# Fitting an antibody to ribosome-binding factor A

A protein surface that mixes charged side chains, oily patches and exposed backbone poses an awkward problem. A binder must displace water from it while compensating the polar groups that lose that water. Ribosome-binding factor A from Bacillota presents such a surface, and the binder here is an antibody Fv.

Target sequence: MSIKQERLNQIIFKEVSEIIQFSLKDPNIGFVTITDVQVTNDYSYATIYVSFLGKQERNEAGIKALNHGKGFIRSELAKKLTIRKVPELLFKLDETLTKSRKIDAILQEIKKDDK

Starting design: VH: QVQLVQSGAEVKKPGASVKVSCKASGYTIELYSMHWVRQAPGQGLEWMGTILPYIGKPNYAQKFQGRVSMTRDTSTSTVYMELSSLRYEDTAVYYCARGTYFLFYIGASGGGRREDYWGQGTLVTVSS VL: QSVLTQPASVSGSPGQSITISCTGTSSDLGFFFSVSWYQQHPGKAPKLMIYEVSKRASGVSSRFSGSKSGNTASLTISGLQAEDEADYYCFSQRSNYTFVFGGGTKLTVL

Predicted starting complex, target first:
């Protein structure tokens, strides 16, 4: 992976995380984290791997909501990037991982911290 | 009353493996990343890797790729670092340290001043 | 792979201000996003002083401040005190959850 690709992966990781959290504000997404970003060699596409806090059905709804909002996310990302061509965004579940089974306890802790 | 308590000191021979544990209490480990950092005698700090305990995803420094494994057991609130094919230069104090609140990006308030927590360190000595 | 470059040592007198630099290369992508500073006294675990370039960690004196210009981050300690004598490390994110420490700077208070 080139240094330029690695820089863009990091920028996309950070900026897309902030856009989802502070600009998009779509409750249908649920609780999500980005686990990896992979930009193609020609910079045409960025695959953004995500993991959700939730069971299978919640996760499928979340990935659907993210991909429905990808045009907005790309538009906001374009305002932040200095490059001429902003990659098309593709959101995918990161299925290589074993999630914690303490979902209810985690959700309870998040709610306490937010109040 | 957040605490990170590490397993005790170890003496290993070259070529062996070591597995250091870091037991967290006083918070939900899934909400924060966890770093592993080592320091050889008289040397600086060296980042080894970071794990996201909710999903079990590790990210390793290139220097340790192929020799390090970072795992967790959320039922016991414990993270682990295993270093294999030990060499004399692996003699160091190994630390776990709580990282940032990165697990979820939706409305969560992680916006207060960051609190810093480190384990007490585990001395691993590699000698023949 | 690469170590962020810090001076090996700096010194100052009580009451003075000192600055410790941390310079990355073009491969150290963290200077676009965040830099942290850790203090370490002998025999102790490191302590987080500054995160996200300029934010002070909980319980850290306002005498400590951080800044960034170009590819160089700086830690400034004003009103230098004997207790500030320690090793200082910059720490930066390089990519998706990967990081790097600087080589460290020994601060001596004369």
């Amino acid at each position: 992976m080139s240094i330029k690709q690695e820089r863009l992966n990091q920028i996309i990781f950070k900026e897309v995380s902030e856009i989802i959290q502070f600009s998009l504000k779509d409750p249908n997404i649920g609780f999500v984290t980005i686990t990896d970003v992979q930009v193609t060699n020609d910079y045409s596409y960025a695959t953004i791997y995500v993991s959700f806090l939730g069971k299978q059905e919640r996760n499928e709804a979340g990935i659907k909501a993210l991909n429905h909002g990808k045009g907005f996310i790309r538009s906001e990302l374009a305002k932040k990037l200095t490059i001429r061509k902003v990659p098309e965004l593709l959101f995918k579940l990161d299925e290589t991982l074993t999630k914690s089974r303490k979902i209810d306890a985690i959700l309870q802790e998040i709610k306490k911290d937010d109040k | 009353q957040v605490q990170l308590v590490q397993s005790g000191a170890e003496v290993k021979k070259p070529g062996a493996s070591v597995k250091v544990s870091c037991k967290a209490s006083g918070y939900t480990i899934e909400l924060y990343s966890m770093h592993w950092v080592r320091q050889a005698p008289g040397q600086g700090l060296e980042w080894m890797g970071t794990i996201l305990p909710y999903i079990g995803k590790p990210n390793y420094a290139q220097k340790f790729q192929g020799r390090v494994s970072m795992t967790r057991d959320t039922s016991t609130s414990t993270v682990y670092m295993e270093l294999s094919s030990l060499r004399y230069e692996d003699t160091a104090v190994y630390y776990c340290a709580r990282g940032t609140y990165f697990l979820f990006y939706i409305g969560a308030s992680g916006g207060g001043r960051r609190e810093d927590y480190w384990g007490q360190g585990t001395l691993v000595t590699v000698s023949s | 792979q690469s170590v962020l470059t810090q001076p090996a040592s700096v010194s100052g007198s009580p009451g003075q201000s000192i600055t410790i630099s941390c310079t990355g290369t073009s491969s150290d992508l963290g200077f676009f996003f965040s830099v942290s500073w850790y203090q370490q006294h002998p025999g102790k675990a490191p302590k987080l002083m500054i995160y996200e370039v300029s934010k002070r960690a909980s319980g850290v004196s306002s005498r400590f401040s951080g800044s960034k210009s170009g590819n160089t981050a700086s830690l400034t300690i004003s009103g230098l005190q004997a207790e500030d004598e320690a090793d200082y490390y910059c720490f930066s994110q390089r990519s998706n959850y990967t990081f790097v420490f600087g080589g460290g700077t020994k601060l001596t208070v004369l």

All structures and binding effects here come from computation rather than experiment. Residues are numbered sequentially along each chain, not by an antibody scheme. Each mutant is built from, and compared with, the current lead, initially the starting design.

## The antibody's binding loops

The first mutant has serine in place of heavy-chain Tyr54 (CDR-H2), tyrosine in place of light-chain Ser26 and alanine in place of light-chain Phe33 (both CDR-L1). Predicted binding is reduced. Neither it nor the starting design can be placed reliably on the target, so contacts offer no explanation.

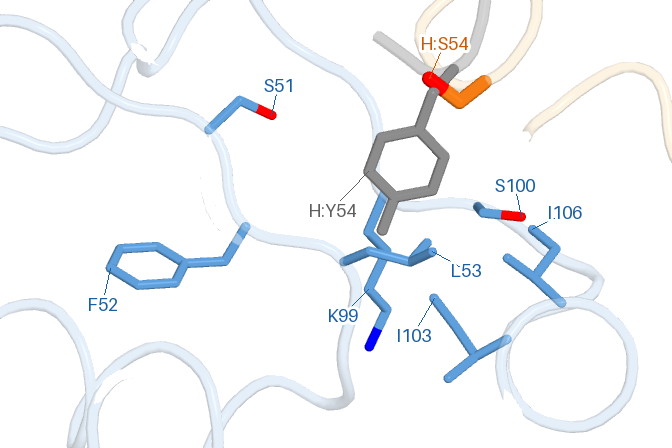
Serine (new, orange) in place of heavy-chain Tyr54 (old, gray), with target residues including Leu53 and Ser100 in blue. Here and below, any dashes link polar atoms that lie close in one sampled model; some don't hold up in repeat predictions, and the text doesn't count them.

Serine in place of heavy-chain Ala108 (CDR-H3), isoleucine in place of light-chain Leu29 and aspartate in place of light-chain Phe33 are expected to give a weaker binder. CDR-L1 again loses an aromatic ring, but its role is unclear without a dependable structure.

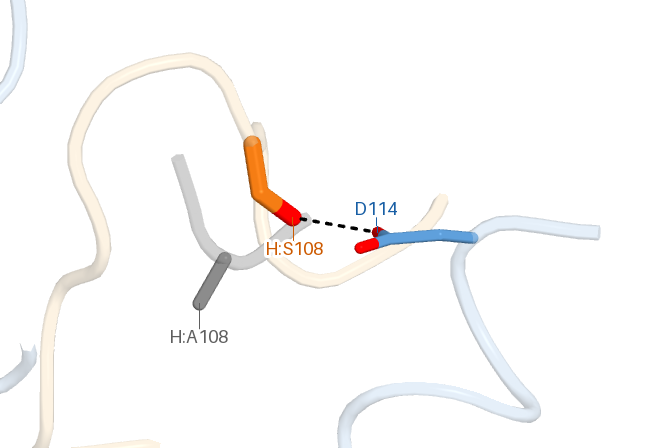
Serine in place of heavy-chain Ala108, with target Asp114.

With phenylalanine in place of heavy-chain Tyr54, glycine in place of heavy-chain Tyr101 and isoleucine in place of light-chain Asn96 (CDR-L3), predicted binding is essentially unchanged. The placement remains uncertain, and the starting design stays.

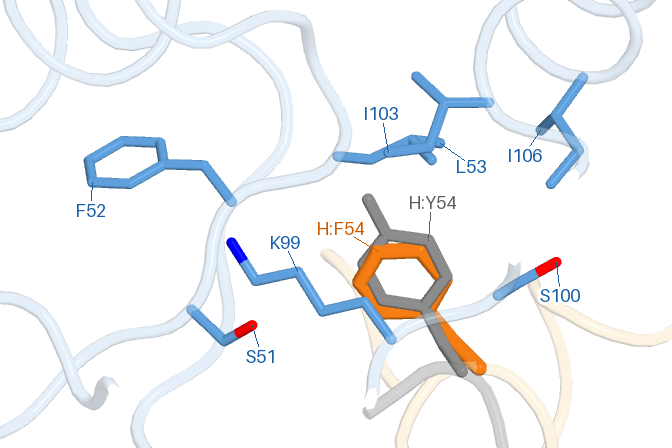
Phenylalanine in place of heavy-chain Tyr54, with target Leu53, Ser100 and Ile106.

## CDR-H3 and its neighbours

Glutamine in place of heavy-chain Ile106 and arginine in place of heavy-chain Gly112 improve predicted binding, and this mutant becomes the current lead. A defined complex emerges, with the glutamine against target Ile29 and the arginine hydrogen-bonded to the backbone of target Asp113. Either mutation, or both, could be responsible.

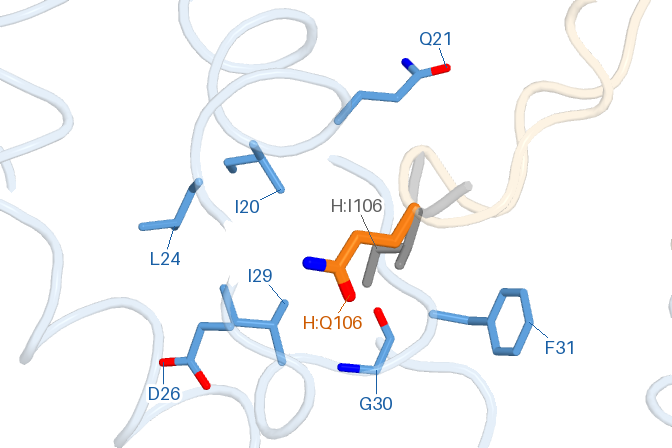
Glutamine in place of heavy-chain Ile106, with target Ile20, Asp26 and Ile29.

A mutant with serine in place of heavy-chain Tyr54, tyrosine in place of heavy-chain Phe104 and proline in place of light-chain Arg94 is far inferior by the score. In the lead, heavy-chain Tyr54 nestles among target Leu53, Lys99, Ser100 and Ile106. Serine probably cannot fill that space, though the mutant yields no reliable structure to check.

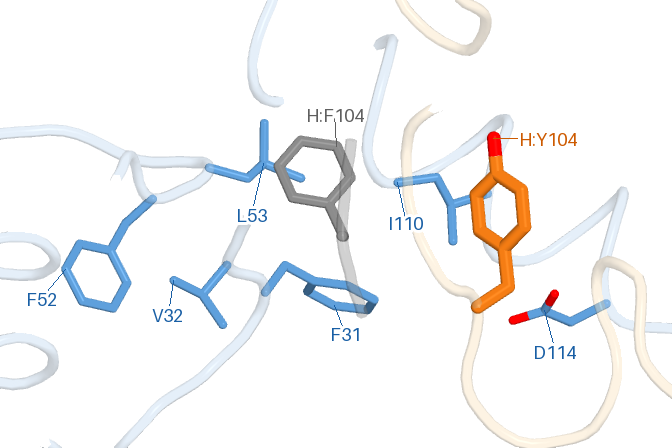
Tyrosine in place of heavy-chain Phe104, overlaid on the lead's pose, with target Phe31 and Val32.

Tyrosine in place of heavy-chain Phe104, now with asparagine in place of heavy-chain Ser109, reduces predicted binding. The phenylalanine rests on target Val32 in the lead, and the serine hydrogen-bonds to target Asp114. An added hydroxyl may suit the oily contact poorly, but the new arrangement is uncertain.

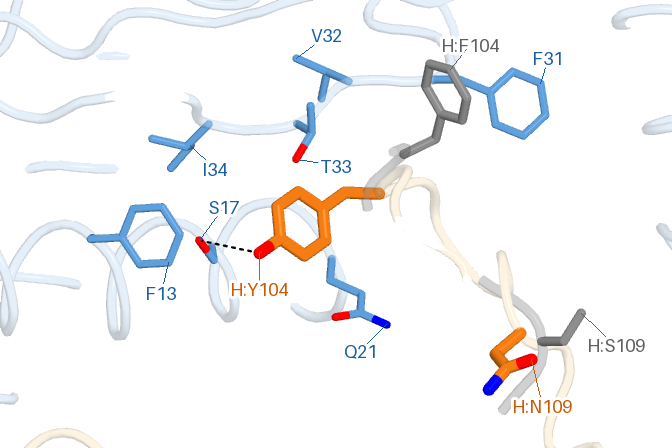
Tyrosine and asparagine in place of heavy-chain Phe104 and Ser109, with target Gln21 and Val32.

Tyrosine in place of heavy-chain Phe102, histidine in place of heavy-chain Tyr105 and aspartate in place of light-chain Tyr97 are expected to make a weaker binder. The lead's light-chain tyrosine lies against target Phe13 and hydrogen-bonds to target Thr33. Aspartate is unlikely to reproduce that packing, and no clear binding mode emerges.

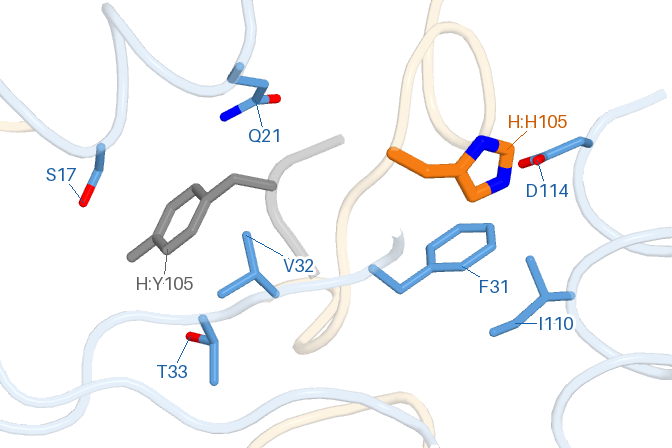
Histidine in place of heavy-chain Tyr105, overlaid on the lead's pose, with target Gln21 and Phe31.

## Around CDR-H2 and the target's strands

With threonine in place of heavy-chain Gly56, asparagine in place of heavy-chain Lys57 and leucine in place of light-chain Phe31, predicted binding is greatly reduced. The original glycine and phenylalanine only graze the target, whereas the lysine forms a salt bridge with target Asp94 and touches target Leu97. Losing the charge may matter, although the mutant's placement is unresolved.

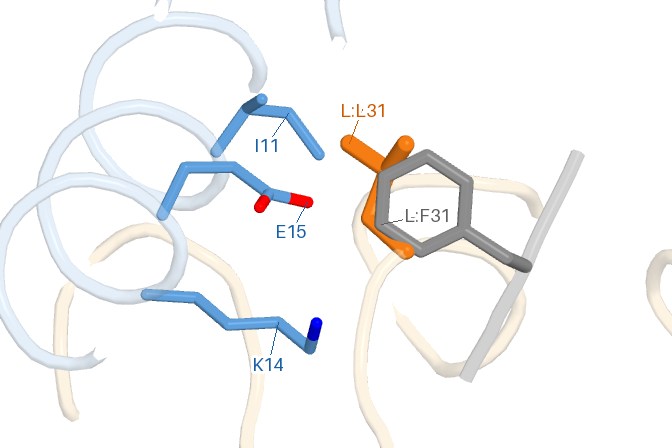
Leucine in place of light-chain Phe31, overlaid on the lead's pose, with target Ile11, Lys14 and Glu15.

Aspartate in place of heavy-chain Tyr54, glycine in place of heavy-chain Ala108 and serine in place of light-chain Asp28 give a mutant far inferior by the score. Of the original residues, only the tyrosine makes substantial contact. A charge in its partly oily niche would plausibly be costly, but there is no trustworthy complex to inspect.

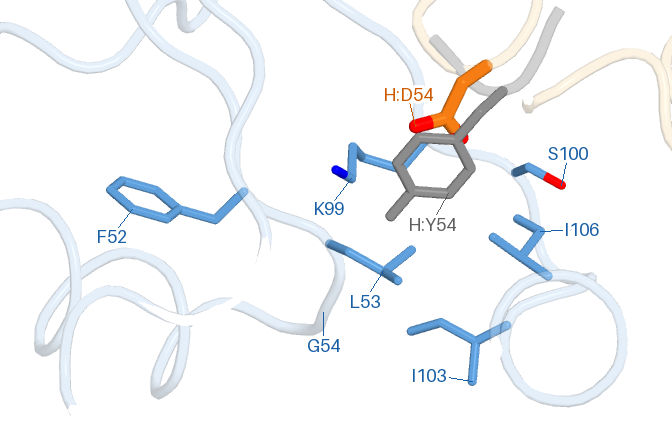
Aspartate in place of heavy-chain Tyr54, with target Leu53, Ile103 and Ile106.

Leucine in place of heavy-chain Phe104 and threonine in place of heavy-chain Ser109 leave predicted binding about the same, so the lead stays. Leucine keeps the contact with target Val32, pairs with its backbone and reaches target Ser17 and Gln21. Threonine loses the hydrogen bond to target Asp114, so gains and losses may cancel.

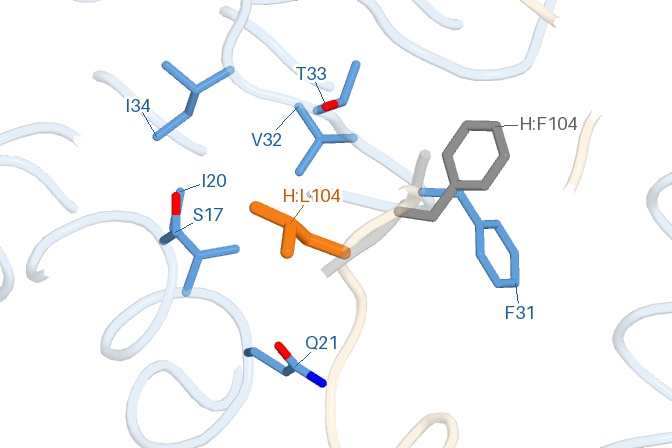
Leucine in place of heavy-chain Phe104, with target Ser17, Gln21 and Val32.

The mutant with leucine in place of heavy-chain Tyr54 and histidine in place of heavy-chain Lys57 is expected to be a much weaker binder. It cannot be positioned with confidence. Leucine lacks tyrosine's ring and hydroxyl, and mostly neutral histidine is probably a poor salt-bridge partner for target Asp94.

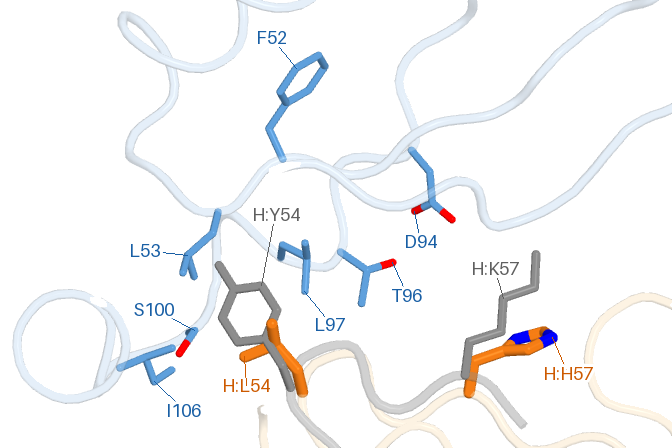
Leucine and histidine in place of heavy-chain Tyr54 and Lys57, with target Leu53 and Asp94.

## The CDR-H3 tip and the flanking loops

Phenylalanine in place of heavy-chain Leu103, proline in place of heavy-chain Gln106 and isoleucine in place of light-chain Asn96 greatly improve predicted binding. All three pass into the current lead. Where leucine only brushes target Val32 and Thr33, phenylalanine presses against both and reaches target Phe52 and Leu53. Proline keeps the contact with target Ile29, adds target Ile20, Lys25 and Asp26, and may stiffen the loop.

Isoleucine trades asparagine's hydrogen bonds for packing across target Asn9, Phe13, Asp36 and Val37. Broader nonpolar contact is a likely explanation, though no single mutation can claim the gain.

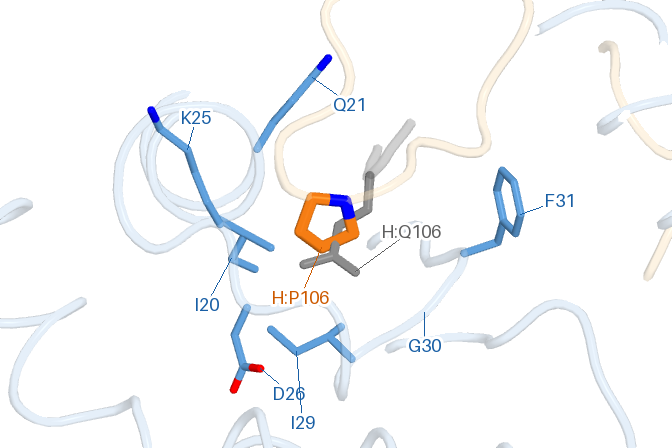
Proline in place of heavy-chain Gln106, with target Ile20, Lys25, Asp26 and Ile29.

Lysine in place of heavy-chain Glu30 (CDR-H1), phenylalanine in place of heavy-chain Tyr105 and methionine in place of light-chain Phe31 sharply reduce predicted binding. The glutamate's salt bridge to target Lys102 and hydrogen bond to target Ser100 vanish, and the antibody shifts. Since phenylalanine retains the tyrosine's contacts and the light-chain position is peripheral, charge reversal is the likeliest cause.

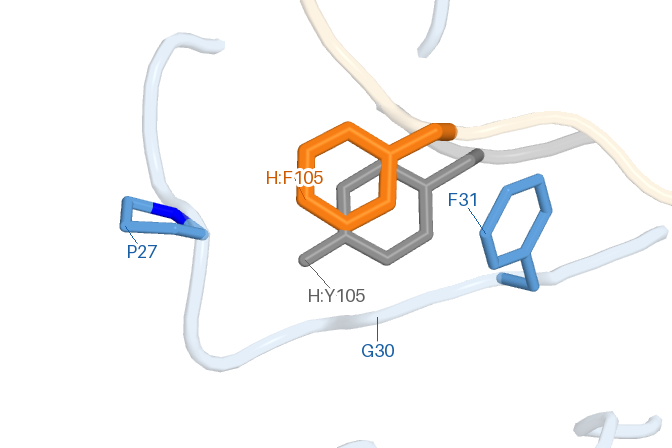
Phenylalanine in place of heavy-chain Tyr105, with target Pro27, Gly30 and Phe31.

A heavy-chain mutant with aspartate in place of Tyr54, tryptophan in place of Phe104 and glutamate in place of Tyr105 is far inferior by the score. All three original rings are well packed in the lead. Two become charges and one grows bulkier, which may explain why no settled complex appears.

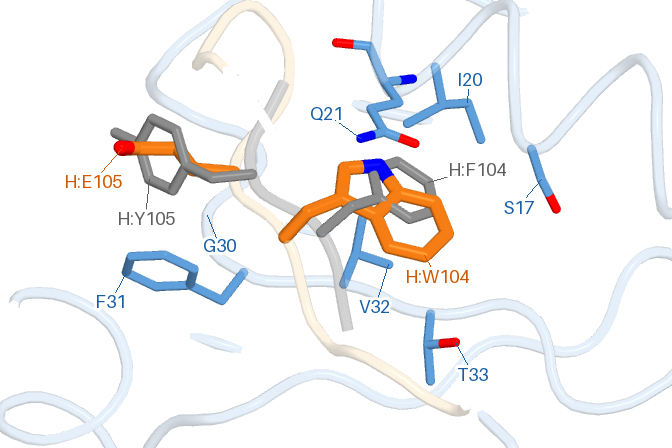
Tryptophan and glutamate in place of heavy-chain Phe104 and Tyr105, with target Ile20, Phe31 and Val32.

Also in the heavy chain, asparagine in place of Phe103, glycine in place of Phe104 and lysine in place of Arg112 are expected to give a much weaker binder. Asparagine hydrogen-bonds to the backbone of target Val32 but no longer reaches target Phe52 or Leu53, and glycine gives up nearly all contact. Arginine and lysine both merely skim target Asp113, so lost ring packing probably dominates.

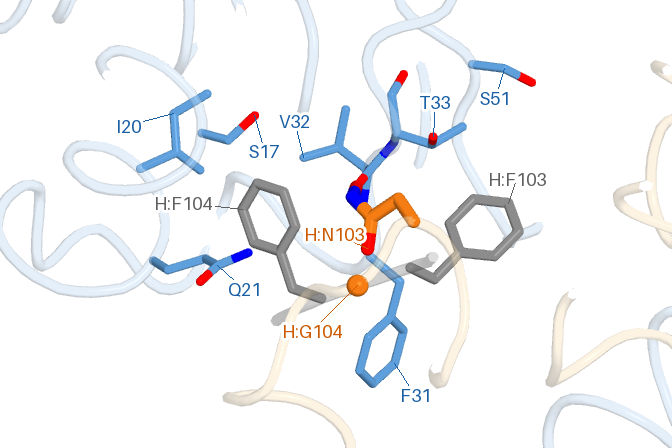
Asparagine and glycine in place of heavy-chain Phe103 and Phe104, with target Gln21, Val32 and Thr33.

With histidine in place of heavy-chain Gly107, valine in place of light-chain Ser27 and glutamine in place of light-chain Phe33, predicted binding is greatly reduced. The glycine's backbone hydrogen bond to target Gln21 disappears, as does much of the packing by heavy-chain Pro106, suggesting that this turn has little room for a side chain. The light-chain ring's contact with target Lys14 is also lost.

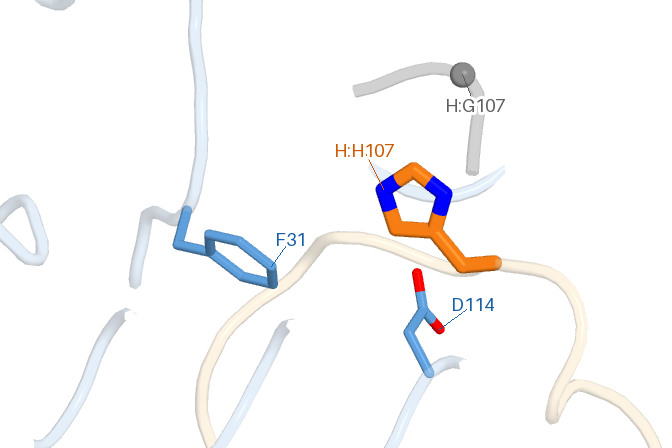
Histidine in place of heavy-chain Gly107, with the lead overlaid on the mutant's pose, and target Phe31 and Asp114.

Tyrosine in place of heavy-chain Phe102, glutamine in place of light-chain Leu29 and tryptophan in place of light-chain Tyr97 give a mutant that is superior by the score and becomes the current lead. Tryptophan loses a hydrogen bond to target Thr33, keeps contact with target Phe13 and Ile34, and extends onto target Thr35. Its larger ring may supply the gain, since the new tyrosine preserves existing contacts and the glutamine makes no lasting ones.

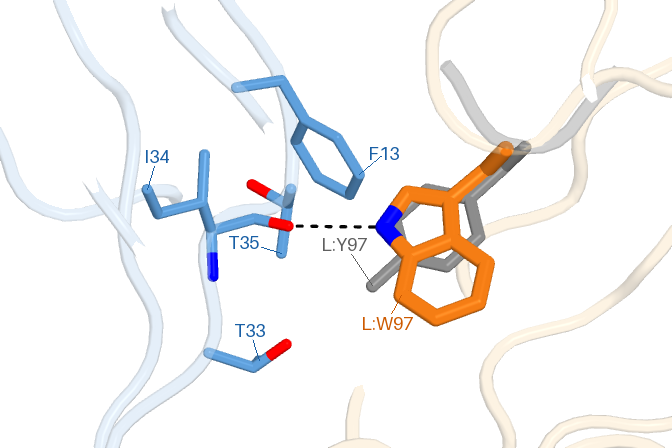
Tryptophan in place of light-chain Tyr97, with target Phe13, Thr33, Ile34 and Thr35.

## The whole interface

This lead is the best design overall and is expected to be a much stronger binder than the start. Its new residues are heavy-chain Tyr102, Phe103, Pro106 and Arg112, and light-chain Gln29, Ile96 and Trp97.

Final design: VH: QVQLVQSGAEVKKPGASVKVSCKASGYTIELYSMHWVRQAPGQGLEWMGTILPYIGKPNYAQKFQGRVSMTRDTSTSTVYMELSSLRYEDTAVYYCARGTYYFFYPGASGGRRREDYWGQGTLVTVSS VL: QSVLTQPASVSGSPGQSITISCTGTSSDQGFFFSVSWYQQHPGKAPKLMIYEVSKRASGVSSRFSGSKSGNTASLTISGLQAEDEADYYCFSQRSIWTFVFGGGTKLTVL

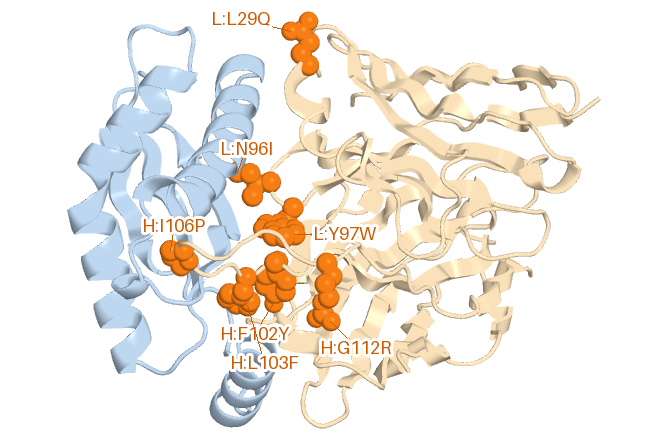
The final complex, with the target pale blue, the binder pale orange and side chains that differ from the start as orange spheres.

The predictions favor a largely nonpolar CDR-H3 spread around target Val32. In the heavy chain, that means phenylalanine at 103, phenylalanine or perhaps leucine at 104, a ring such as tyrosine at 105, proline at 106 and glycine at 107. They also favor heavy-chain Tyr54 against target Leu53 and Ile106, and light-chain Ile96 and Trp97 over target Phe13.

Matched charges complete the modelled interface: heavy-chain Glu30 faces target Lys102, and heavy-chain Lys57 faces target Asp94. Because the mutations come in groups, each preference is an inference. Overall, the predictions argue against removing those charges, crowding the glycine turn, or replacing well-packed rings with small or charged side chains.